The binder, an antibody Fv, covered a mostly helical surface of a bacterial winged helix DNA-binding domain-containing protein. The patch included a short loop, the lysine-bearing helix that follows it, and parts of the neighboring helices and strands.

Target sequence: MGLADLGRIDEVIHGRMRLGIMVYLSDADTADFTELKTVLEATQGNLSVHLKKLEEAGFVAIDKSFKDNKPLTRVSITPEGRKAFGAYLDAIGSLIGGKD

Starting Fv: VH: QVQLVQSGAEVKKPGASVKVSCKASGYTFTDHDIHWVRQAPGQGLEWMGSISPHYGITNYHQNFKDRVTMTRDTSISTAYMELSRLRSDDTAVYYCARMSYFDDYEVGLDPWGQGTTVTVSS VL: DIVMSQSPSSLSASVGDRVTITCKSSQSLYYKLAEKELLAWYQQKPGKSPKLLIYWASTRASGVPDRFSGSGSGTDFTLTISSLQPEDFATYYCQQSYRDWTFGQGTKLEIK

Co-folded model of the target and the binder:
């Protein structure tokens, strides 16, 4: 409750790019790398670094496949990722709204 | 210290292929994109493409995308660039370079490998 | 492709001179997520690999003397050497990293 709860904010999710990735995937469930790059207006290197951080935390899963004879990298939010994102939103909500 | 060490000079005939290696040390190989840039004699720098080593995602310049393949072997921290169907105007020094980041945003290419001279002649 | 145009193509100057090299991009290089201009400057001495001098248009890379400075935004960028030294004989390239990476054609600096 209140400012004492700052330590509950997930530092992996609490970054501009990584938050954007989690927000998008919470709605979409799965997206291509190119789709994420376009939606977030990110460069390839920037997106790749942040996806690696989320993957290492277990919040997204990466699937490599082919579509129309071209490599396809797909990113999905994991069950652990959905749980962590929910907890992140709860922590932020506690800081901002507080009393409910 | 961060280093990129490239394979040695190559002499090739038109129509052949060349594969240049770039071995990284002094940093976590999968954290940084590797870019490939070439320089023909007396000419400027020409970007060929890049690879994000963790996922193997590549981005090729349109001028090379039907002839170039960029790969890596993360177990030995090495990136590769292969150029096929060589022509005499592919004679150049080929560089690998690491994308640096600060606060998780791109800085620029630092460091560069020493370069690999590829000569294509009949 | 984002076209990068450097000016001049070459110049000669004396030790101690102030030198200015310009670079113009065909579109804005401002990257909103980083709030940075994705423009870098490289120095290449004969027979050597390029070396990063300036990134984000105006930030000096580690170990670069403070006589080198970068400025500009959007599409117009400048590299300045405030007091030219003999070791500054080189070719200088601007480079954008916004999309599909391109270099300017280079500026060859010769010291009288």
């Amino acid at each position: 409750m209140g400012l004492a709860d700052l330590g509950r904010i997930d530092e992996v999710i609490h970054g501009r790019m990584r938050l954007g990735i989690m927000v998008y995937l919470s709605d979409a469930d799965t997206a291509d790398f190119t789709e994420l790059k376009t939606v977030l207006e990110a460069t390839q290197g920037n997106l790749s670094v942040h996806l690696k951080k989320l993957e290492e935390a277990g919040f997204v899963a990466i699937d490599k496949s082919f579509k129309d004879n071209k490599p396809l990298t797909r990113v999905s939010i994991t069950p652990e990722g959905r749980k962590a994102f929910g907890a992140y939103l709860d922590a932020i909500g506690s800081l901002i709204g507080g009393k409910d | 210290q961060v280093q990129l060490v490239q394979s040695g000079a190559e002499v090739k005939k038109p129509g052949a292929s060349v594969k240049v290696s770039c071995k990284a040390s002094g940093y976590t190989f999968t954290d940084h994109d590797i870019h490939w840039v070439r320089q023909a004699p007396g000419q400027g720098l020409e970007w060929m493409g890049s690879i994000s080593p963790h996922y193997g995602i590549t981005n090729y310049h349109q001028n090379f995308k039907d002839r170039v393949t960029m790969t890596r072997d993360t177990s030995i921290s090495t990136a590769y660039m292969e150029l096929s169907r060589l022509r005499s105007d592919d004679t150049a020094v080929y560089y690998c370079a690491r994308m640096s980041y600060f606060d998780d945003y791109e800085v620029g290419l630092d460091p560069w490998g020493q370069g690999t001279t590829v000569t294509v002649s009949s | 492709d984002i076209v990068m145009s450097q000016s001049p193509s070459s110049l000669s100057a004396s030790v101690g001179d102030r030198v200015t090299i310009t670079c113009k991009s065909s579109q804005s290089l401002y990257y909103k997520l980083a709030e940075k201009e994705l423009l870098a400057w490289y120095q290449q001495k004969p027979g050597k690999s390029p070396k990063l001098l300036i990134y984000w248009a105006s930030t000096r890379a580690s170990g670069v003397p403070d006589r080198f400075s970068g400025s500009g935004s959007g599409t117009d960028f400048t590299l300045t050497i405030s007091s030219l030294q003999p070791e500054d004989f080189a070719t200088y390239y601007c480079q954008q990293s916004y999309r599909d990476w391109t270099f300017g054609q280079g500026t060859k600096l010769e010291i009288k």

All structures were computer models, and binding effects were predicted from those interfaces rather than measured. Numbering runs sequentially along each chain, not by an antibody scheme. Binder residues are marked heavy or light, and each mutant was built on and compared with the template, the best design up to that point.

## Mutant 1

As far as binding the target went, heavy S52→H/I57→L was predicted to be detrimental. In the template's CDR-H2, heavy S52 hydrogen-bonded to target Q44, and heavy I57 lay against target F33 and T73. The mutant could not be placed reliably, so its contacts were unknown. Histidine may have been too bulky for the serine site, or leucine's different branching may have fitted poorly. Neither substitution was kept.

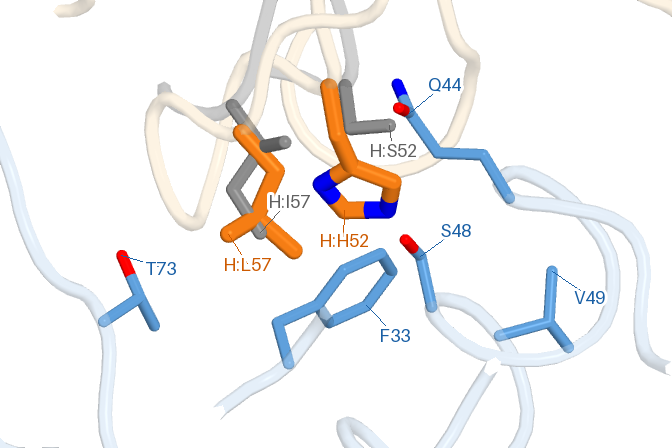
Heavy S52→H/I57→L near target F33, Q44 and T73, with old side chains in gray, new ones in orange and target residues in blue. Each close-up shows one of several predicted models, with close polar atoms joined by dashes; only those that persist from model to model count as bonds in the text.

## Mutant 2

Due to heavy E106→L/light S97→Y, the modelled interaction was undermined. Heavy E106 in CDR-H3 had packed against and hydrogen-bonded to target T43, which light S97 in CDR-L3 only grazed. No dependable binding geometry emerged. Leucine cannot form side-chain hydrogen bonds, and tyrosine might have crowded the same spot, but the two effects were not separable. The template was unchanged.

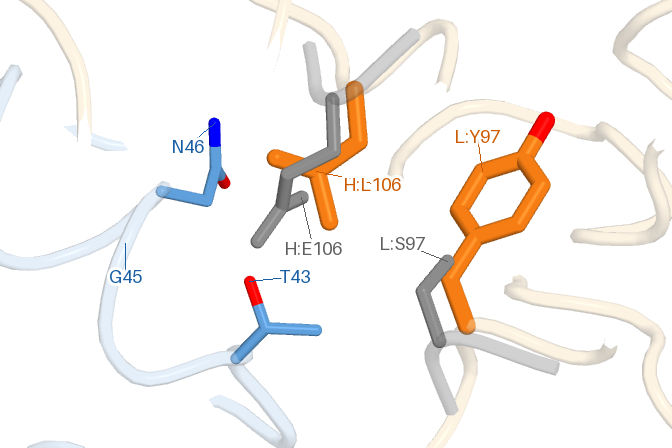
Heavy E106→L/light S97→Y beside target T43, G45 and N46.

## Mutant 3

Upon heavy Y55→R/light L33→F, the complex was predicted to form less readily. Heavy Y55 in CDR-H2 had nestled among target L51, K52, E55, I62 and K64, making several hydrogen bonds, while light L33 in CDR-L1 bonded to target R16 through its backbone. The mutant's placement was uncertain. A flexible, positive arginine may have been a poor substitute for a ring flanked by two target lysines. The pair was dropped.

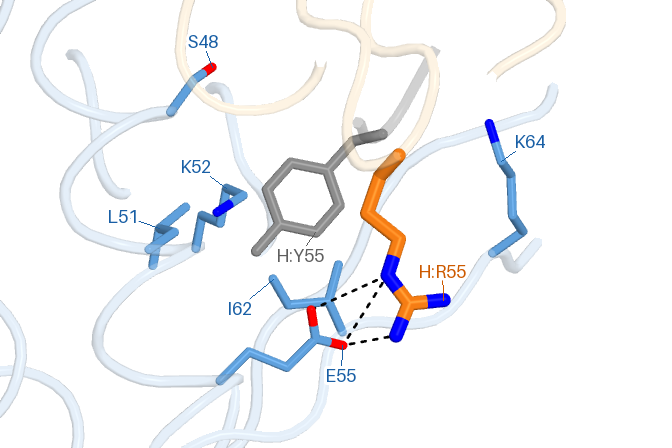
Heavy Y55→R among target L51, K52, E55, I62 and K64.

## Mutant 4

For heavy D31→P/D33→F, predicted binding was down. Within CDR-H1, heavy D31 had formed a salt bridge with target K52, and heavy D33 had lightly touched target Q44 and G45. Modelling gave no trustworthy arrangement for the mutant. Loss of the charge pair, backbone restriction by proline and crowding by phenylalanine were all plausible causes. The starting Fv remained the template.

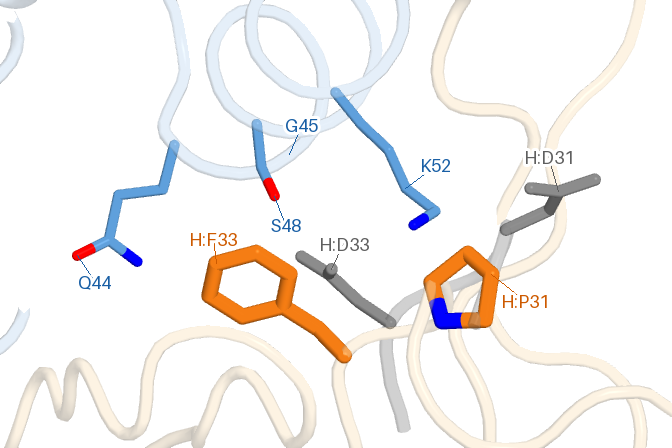
Heavy D31→P/D33→F facing target Q44, G45 and K52.

## Mutant 5

The light L33→W mutant looked, by computation, like a far better binder than the template. Tryptophan kept the backbone hydrogen bond to target R16, added packing against target R16, M17 and L40, and bonded to the backbone of target L40. Its broad indole ring, which carries a hydrogen-bond donor, probably suited this partly hydrophobic patch. Elsewhere, heavy E106 gained contacts with target G45, and heavy D104 lost a salt bridge to target R18 while gaining packing on target V49. This mutant became the template.

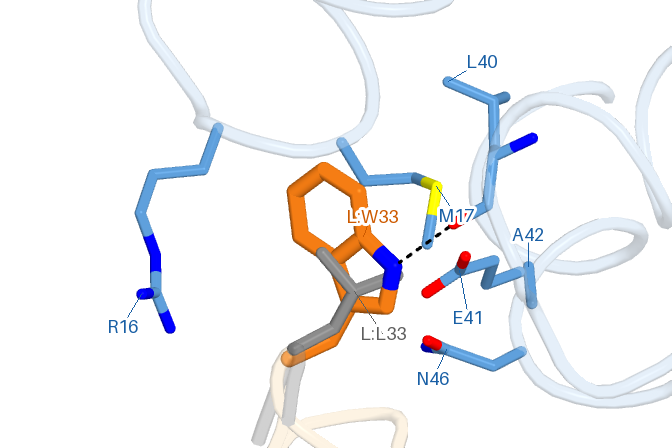
Light L33→W with target R16, M17 and L40.

## Mutant 6

Modified through heavy E106→F/light W33→P, the binder fell sharply in predicted affinity. Heavy E106 had hydrogen-bonded to target T43 and the backbone of target G45 and N46, and light W33 had covered target R16, M17 and L40. The new contacts could not be established. Phenylalanine lacks glutamate's acceptor atoms, and proline lacks tryptophan's reach, so both sites may have suffered. Both substitutions were discarded.

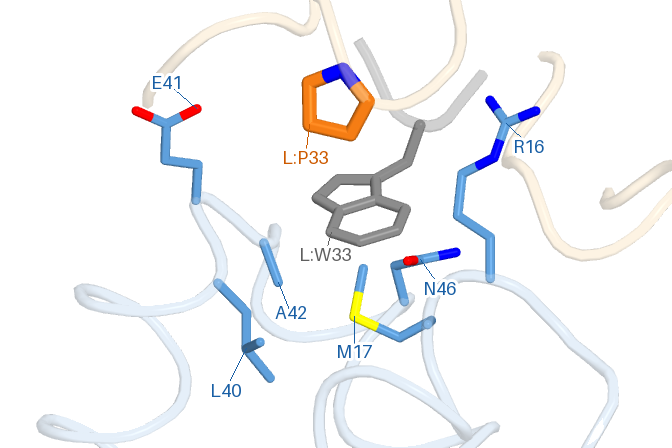
Light W33→P with target R16, M17 and L40.

## Mutant 7

For target binding, heavy H54→E/light W33→F was computed to be detrimental. In CDR-H2, heavy E54 kept the histidine's packing on target K52 and added a salt bridge to it, but sat close to the like-charged target E55. Light F33 still touched target R16 and M17 but lost both the packing and the hydrogen bond at target L40. Heavy S52 also lost its bond to target Q44. Repulsion, the smaller ring or both could have outweighed the new salt bridge, and the template stood.

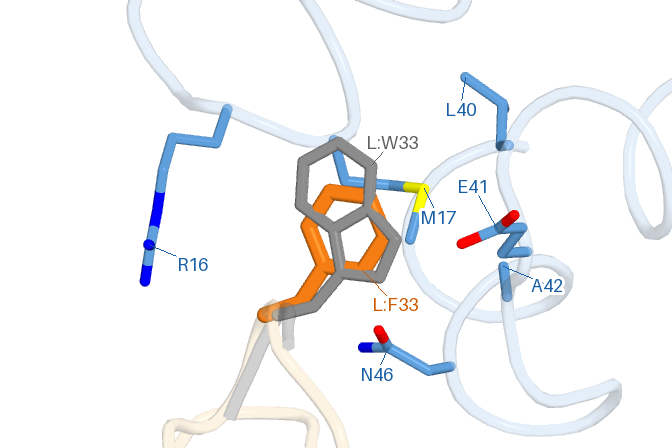
Light W33→F near target R16, M17 and L40.

## Mutant 8

Owing to heavy G56→I/Y101→L, the predicted interaction was reinforced. Heavy G56 in CDR-H2 had scarcely reached target K64, whereas isoleucine rested against target K64 and P71. In CDR-H3, heavy L101 gave up the tyrosine's packing on target G45 and V49, merely brushing the latter. New hydrogen bonds joined heavy D33 to target Q44 and light Y31 to target T43. The added nonpolar contact with the strands was a plausible source of the gain, although neither substitution was tested alone. Both were carried forward.

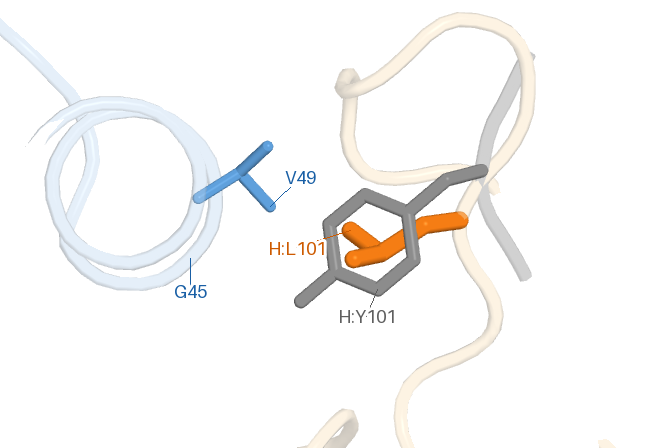
Heavy Y101→L beside target G45 and V49.

## Mutant 9

Upon heavy I56→T/light Y31→P, the complex was expected to form much less readily. Light Y31 in CDR-L1 had lain across target A42, T43 and N46, hydrogen-bonding to the last two, and heavy I56 had leaned on target K64 and P71. Neither replacement held a persistent contact with the target. Two separate footholds were thus removed, and small gains elsewhere, such as a bond from heavy T30 to target K52, apparently did not compensate. The template was retained.

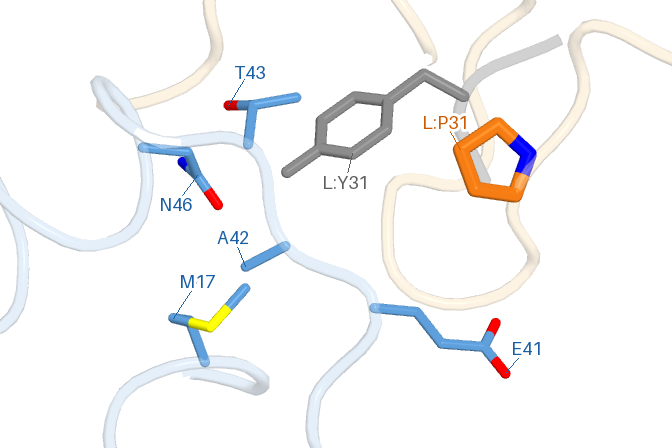
Light Y31→P with target A42, T43 and N46.

## Mutant 10

The prediction for heavy T30→V was that binding stayed flat. This CDR-H1 threonine only skimmed target K52 in the template, and valine made no lasting contact. With so little interaction to lose, removing the hydroxyl probably mattered little. Threonine was kept.

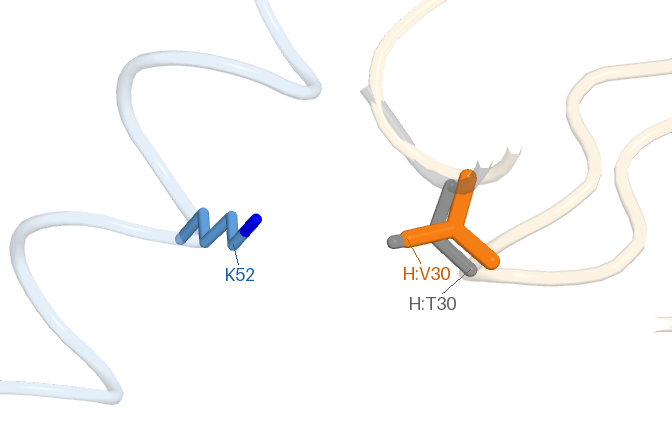
Heavy T30→V near target K52.

## Mutant 11

The heavy I57→T/D104→W mutant was modelled as a far worse binder than the template. Heavy T57 still touched target F33 but no longer reached target Q44 or T73. In CDR-H3, heavy W104 kept the backbone bond to target N46 and packed against target V49, H50 and K53, but the aspartate's salt bridge to that lysine was gone. The extra aromatic surface seemingly could not offset the lost charge pair, the reduced CDR-H2 packing or both. The mutant was set aside.

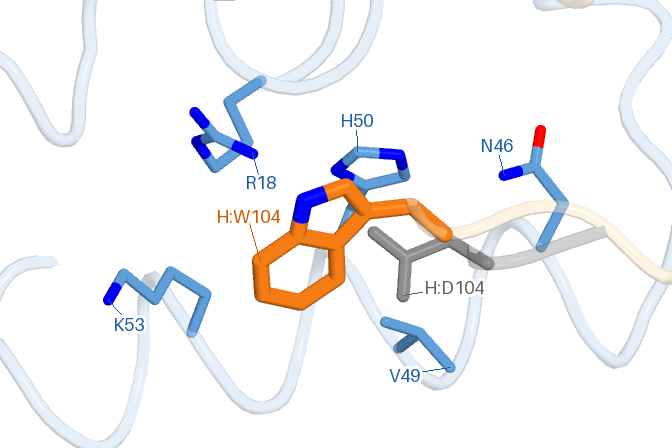
Heavy D104→W among target N46, V49, H50 and K53.

## Mutant 12

With the binder modified through heavy Y105→I, its computed affinity held steady. Tyrosine and isoleucine both packed against target N46 from this CDR-H3 position, suggesting that the contact required neither the aromatic ring nor its hydroxyl. The template did not change.

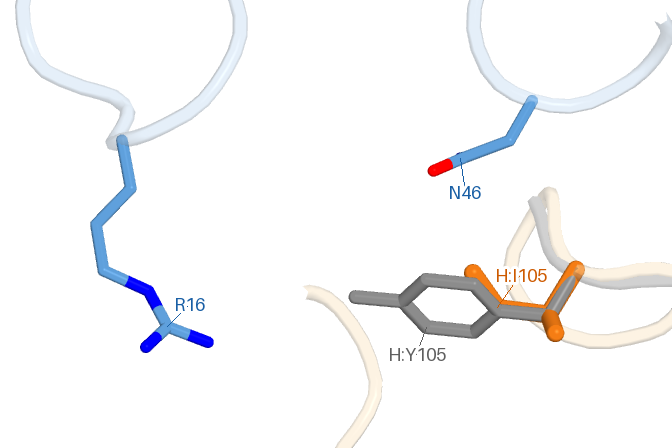
Heavy Y105→I beside target R16 and N46.

## Mutant 13

As far as predicted binding went, heavy T30→E/Y55→H was neutral. Heavy E30, like the threonine, made only glancing contact with target K52. Heavy H55 preserved the tyrosine's packing on target L51 and I62 and its hydrogen bond to target E55. It gained packing on target K52 but lost the bonds to target K52 and T73. A smaller polar ring therefore seemed able to do much of the tyrosine's work. Neither substitution was adopted.

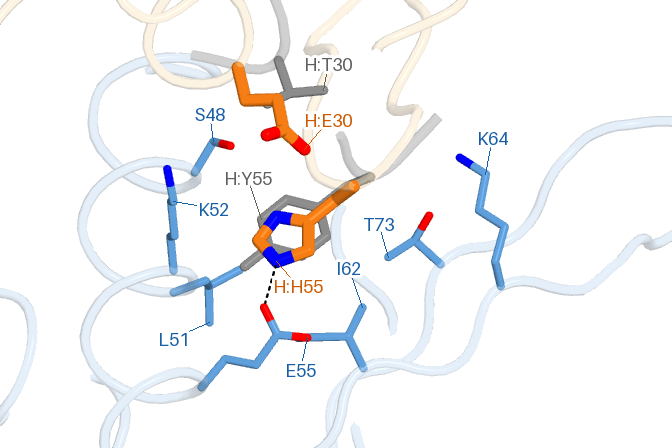
Heavy T30→E/Y55→H with target L51, K52, E55 and I62.

## Mutant 14

Heavy I57→Y left the modelled interaction undisturbed. Tyrosine retained the packing on target F33 and Q44 but not on target T73. Meanwhile heavy S50 gained a hydrogen bond to target Q44, and heavy T30 gained one to target K52. These gains and losses may have roughly cancelled, and isoleucine stayed in the template.

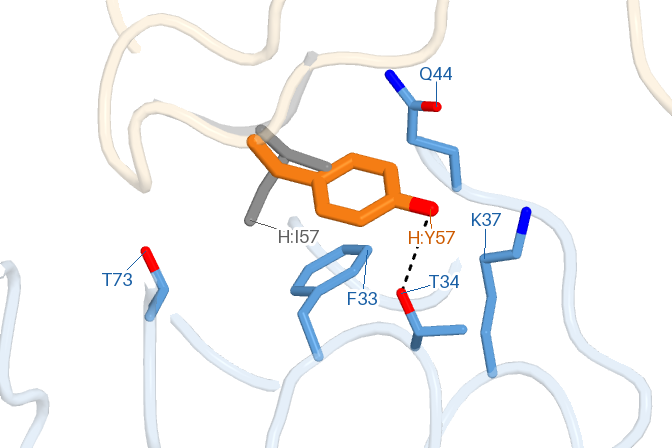
Heavy I57→Y near target F33, Q44 and T73.

## Mutant 15

Upon heavy D31→Q/D33→N, the complex was predicted to form far less readily. Heavy Q31 lost the salt bridge to target K52, and heavy N33 lost the hydrogen bond to target Q44, leaving both with marginal contacts. Heavy S52 also released target Q44, and heavy E106 lost part of its hold on target T43 and G45. Because the amides remained polar and broadly similar in size, negative charge at one or both positions probably mattered. Both aspartates were retained.

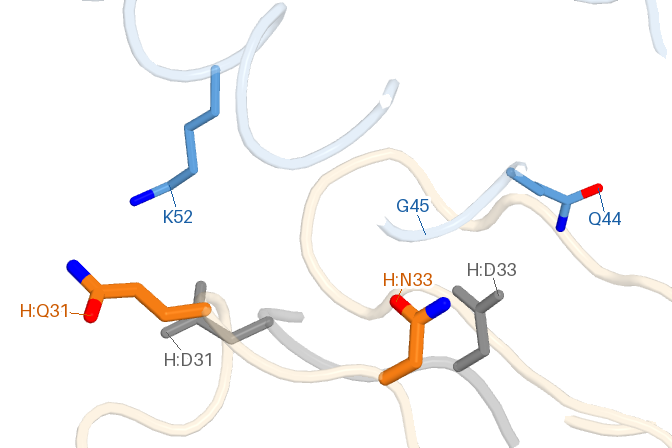
Heavy D31→Q/D33→N facing target Q44, G45 and K52.

## Mutant 16

For heavy Y105→T/light Y98→R, computed binding was up. Light Y98 in CDR-L3 had hardly touched target T43, whereas arginine hydrogen-bonded to the backbone of target E41. Heavy T105 kept only a faint contact with target N46, where tyrosine had packed. A long hydrogen-bond donor reaching the target loop was a likely explanation, but a contribution from threonine could not be excluded. Both substitutions entered the template.

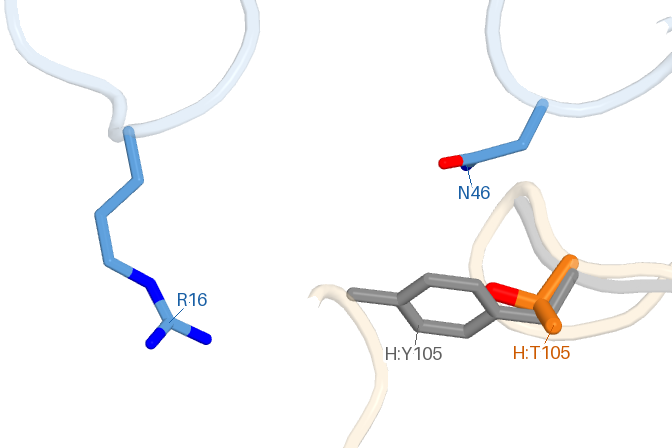
Heavy Y105→T beside target R16 and N46.

## The resulting design and the target's preferences

The best design overall was mutant 16, carrying heavy G56→I/Y101→L/Y105→T and light L33→W/Y98→R. It was predicted to bind far better than the starting Fv, and its interface was modelled with confidence.

Final Fv: VH: QVQLVQSGAEVKKPGASVKVSCKASGYTFTDHDIHWVRQAPGQGLEWMGSISPHYIITNYHQNFKDRVTMTRDTSISTAYMELSRLRSDDTAVYYCARMSLFDDTEVGLDPWGQGTTVTVSS VL: DIVMSQSPSSLSASVGDRVTITCKSSQSLYYKWAEKELLAWYQQKPGKSPKLLIYWASTRASGVPDRFSGSGSGTDFTLTISSLQPEDFATYYCQQSRRDWTFGQGTKLEIK

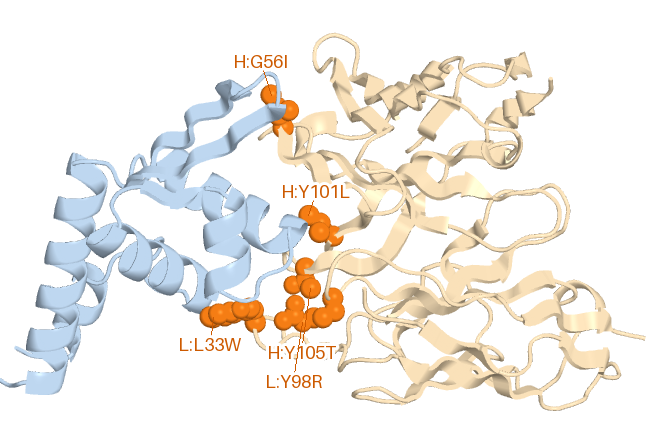
The whole final complex, with the target in pale blue, the binder in pale orange and side chains that differ from the start as orange spheres.

On the light chain, the predictions most clearly favored tryptophan at light 33, covering target R16 and M17 and bonding to the backbone of target L40. Paired substitutions gave less direct support for tyrosine at light 31, over target A42, T43 and N46, and for arginine at light 98, reaching the backbone of target E41.

On the heavy chain, where the evidence also came mostly from pairs, the predictions favored acidic residues: heavy D31 and D104 opposite target K52 and K53, heavy D33 at target Q44 alongside the small heavy S52, and heavy E106 at target T43, G45 and N46. Toward the strands, they favored a hydrogen-bonding ring at heavy 55, isoleucine at heavy 56, and isoleucine or tyrosine at heavy 57. Heavy 30, 101 and 105 tolerated the replacements tried.

The predictions argued against neutralizing the interface acids, placing proline at contact positions in CDR-H1 or CDR-L1, and bringing negative charge close to target E55. Added bulk appeared most useful where it extended packing without sacrificing a salt bridge or hydrogen bond made by the residue it replaced.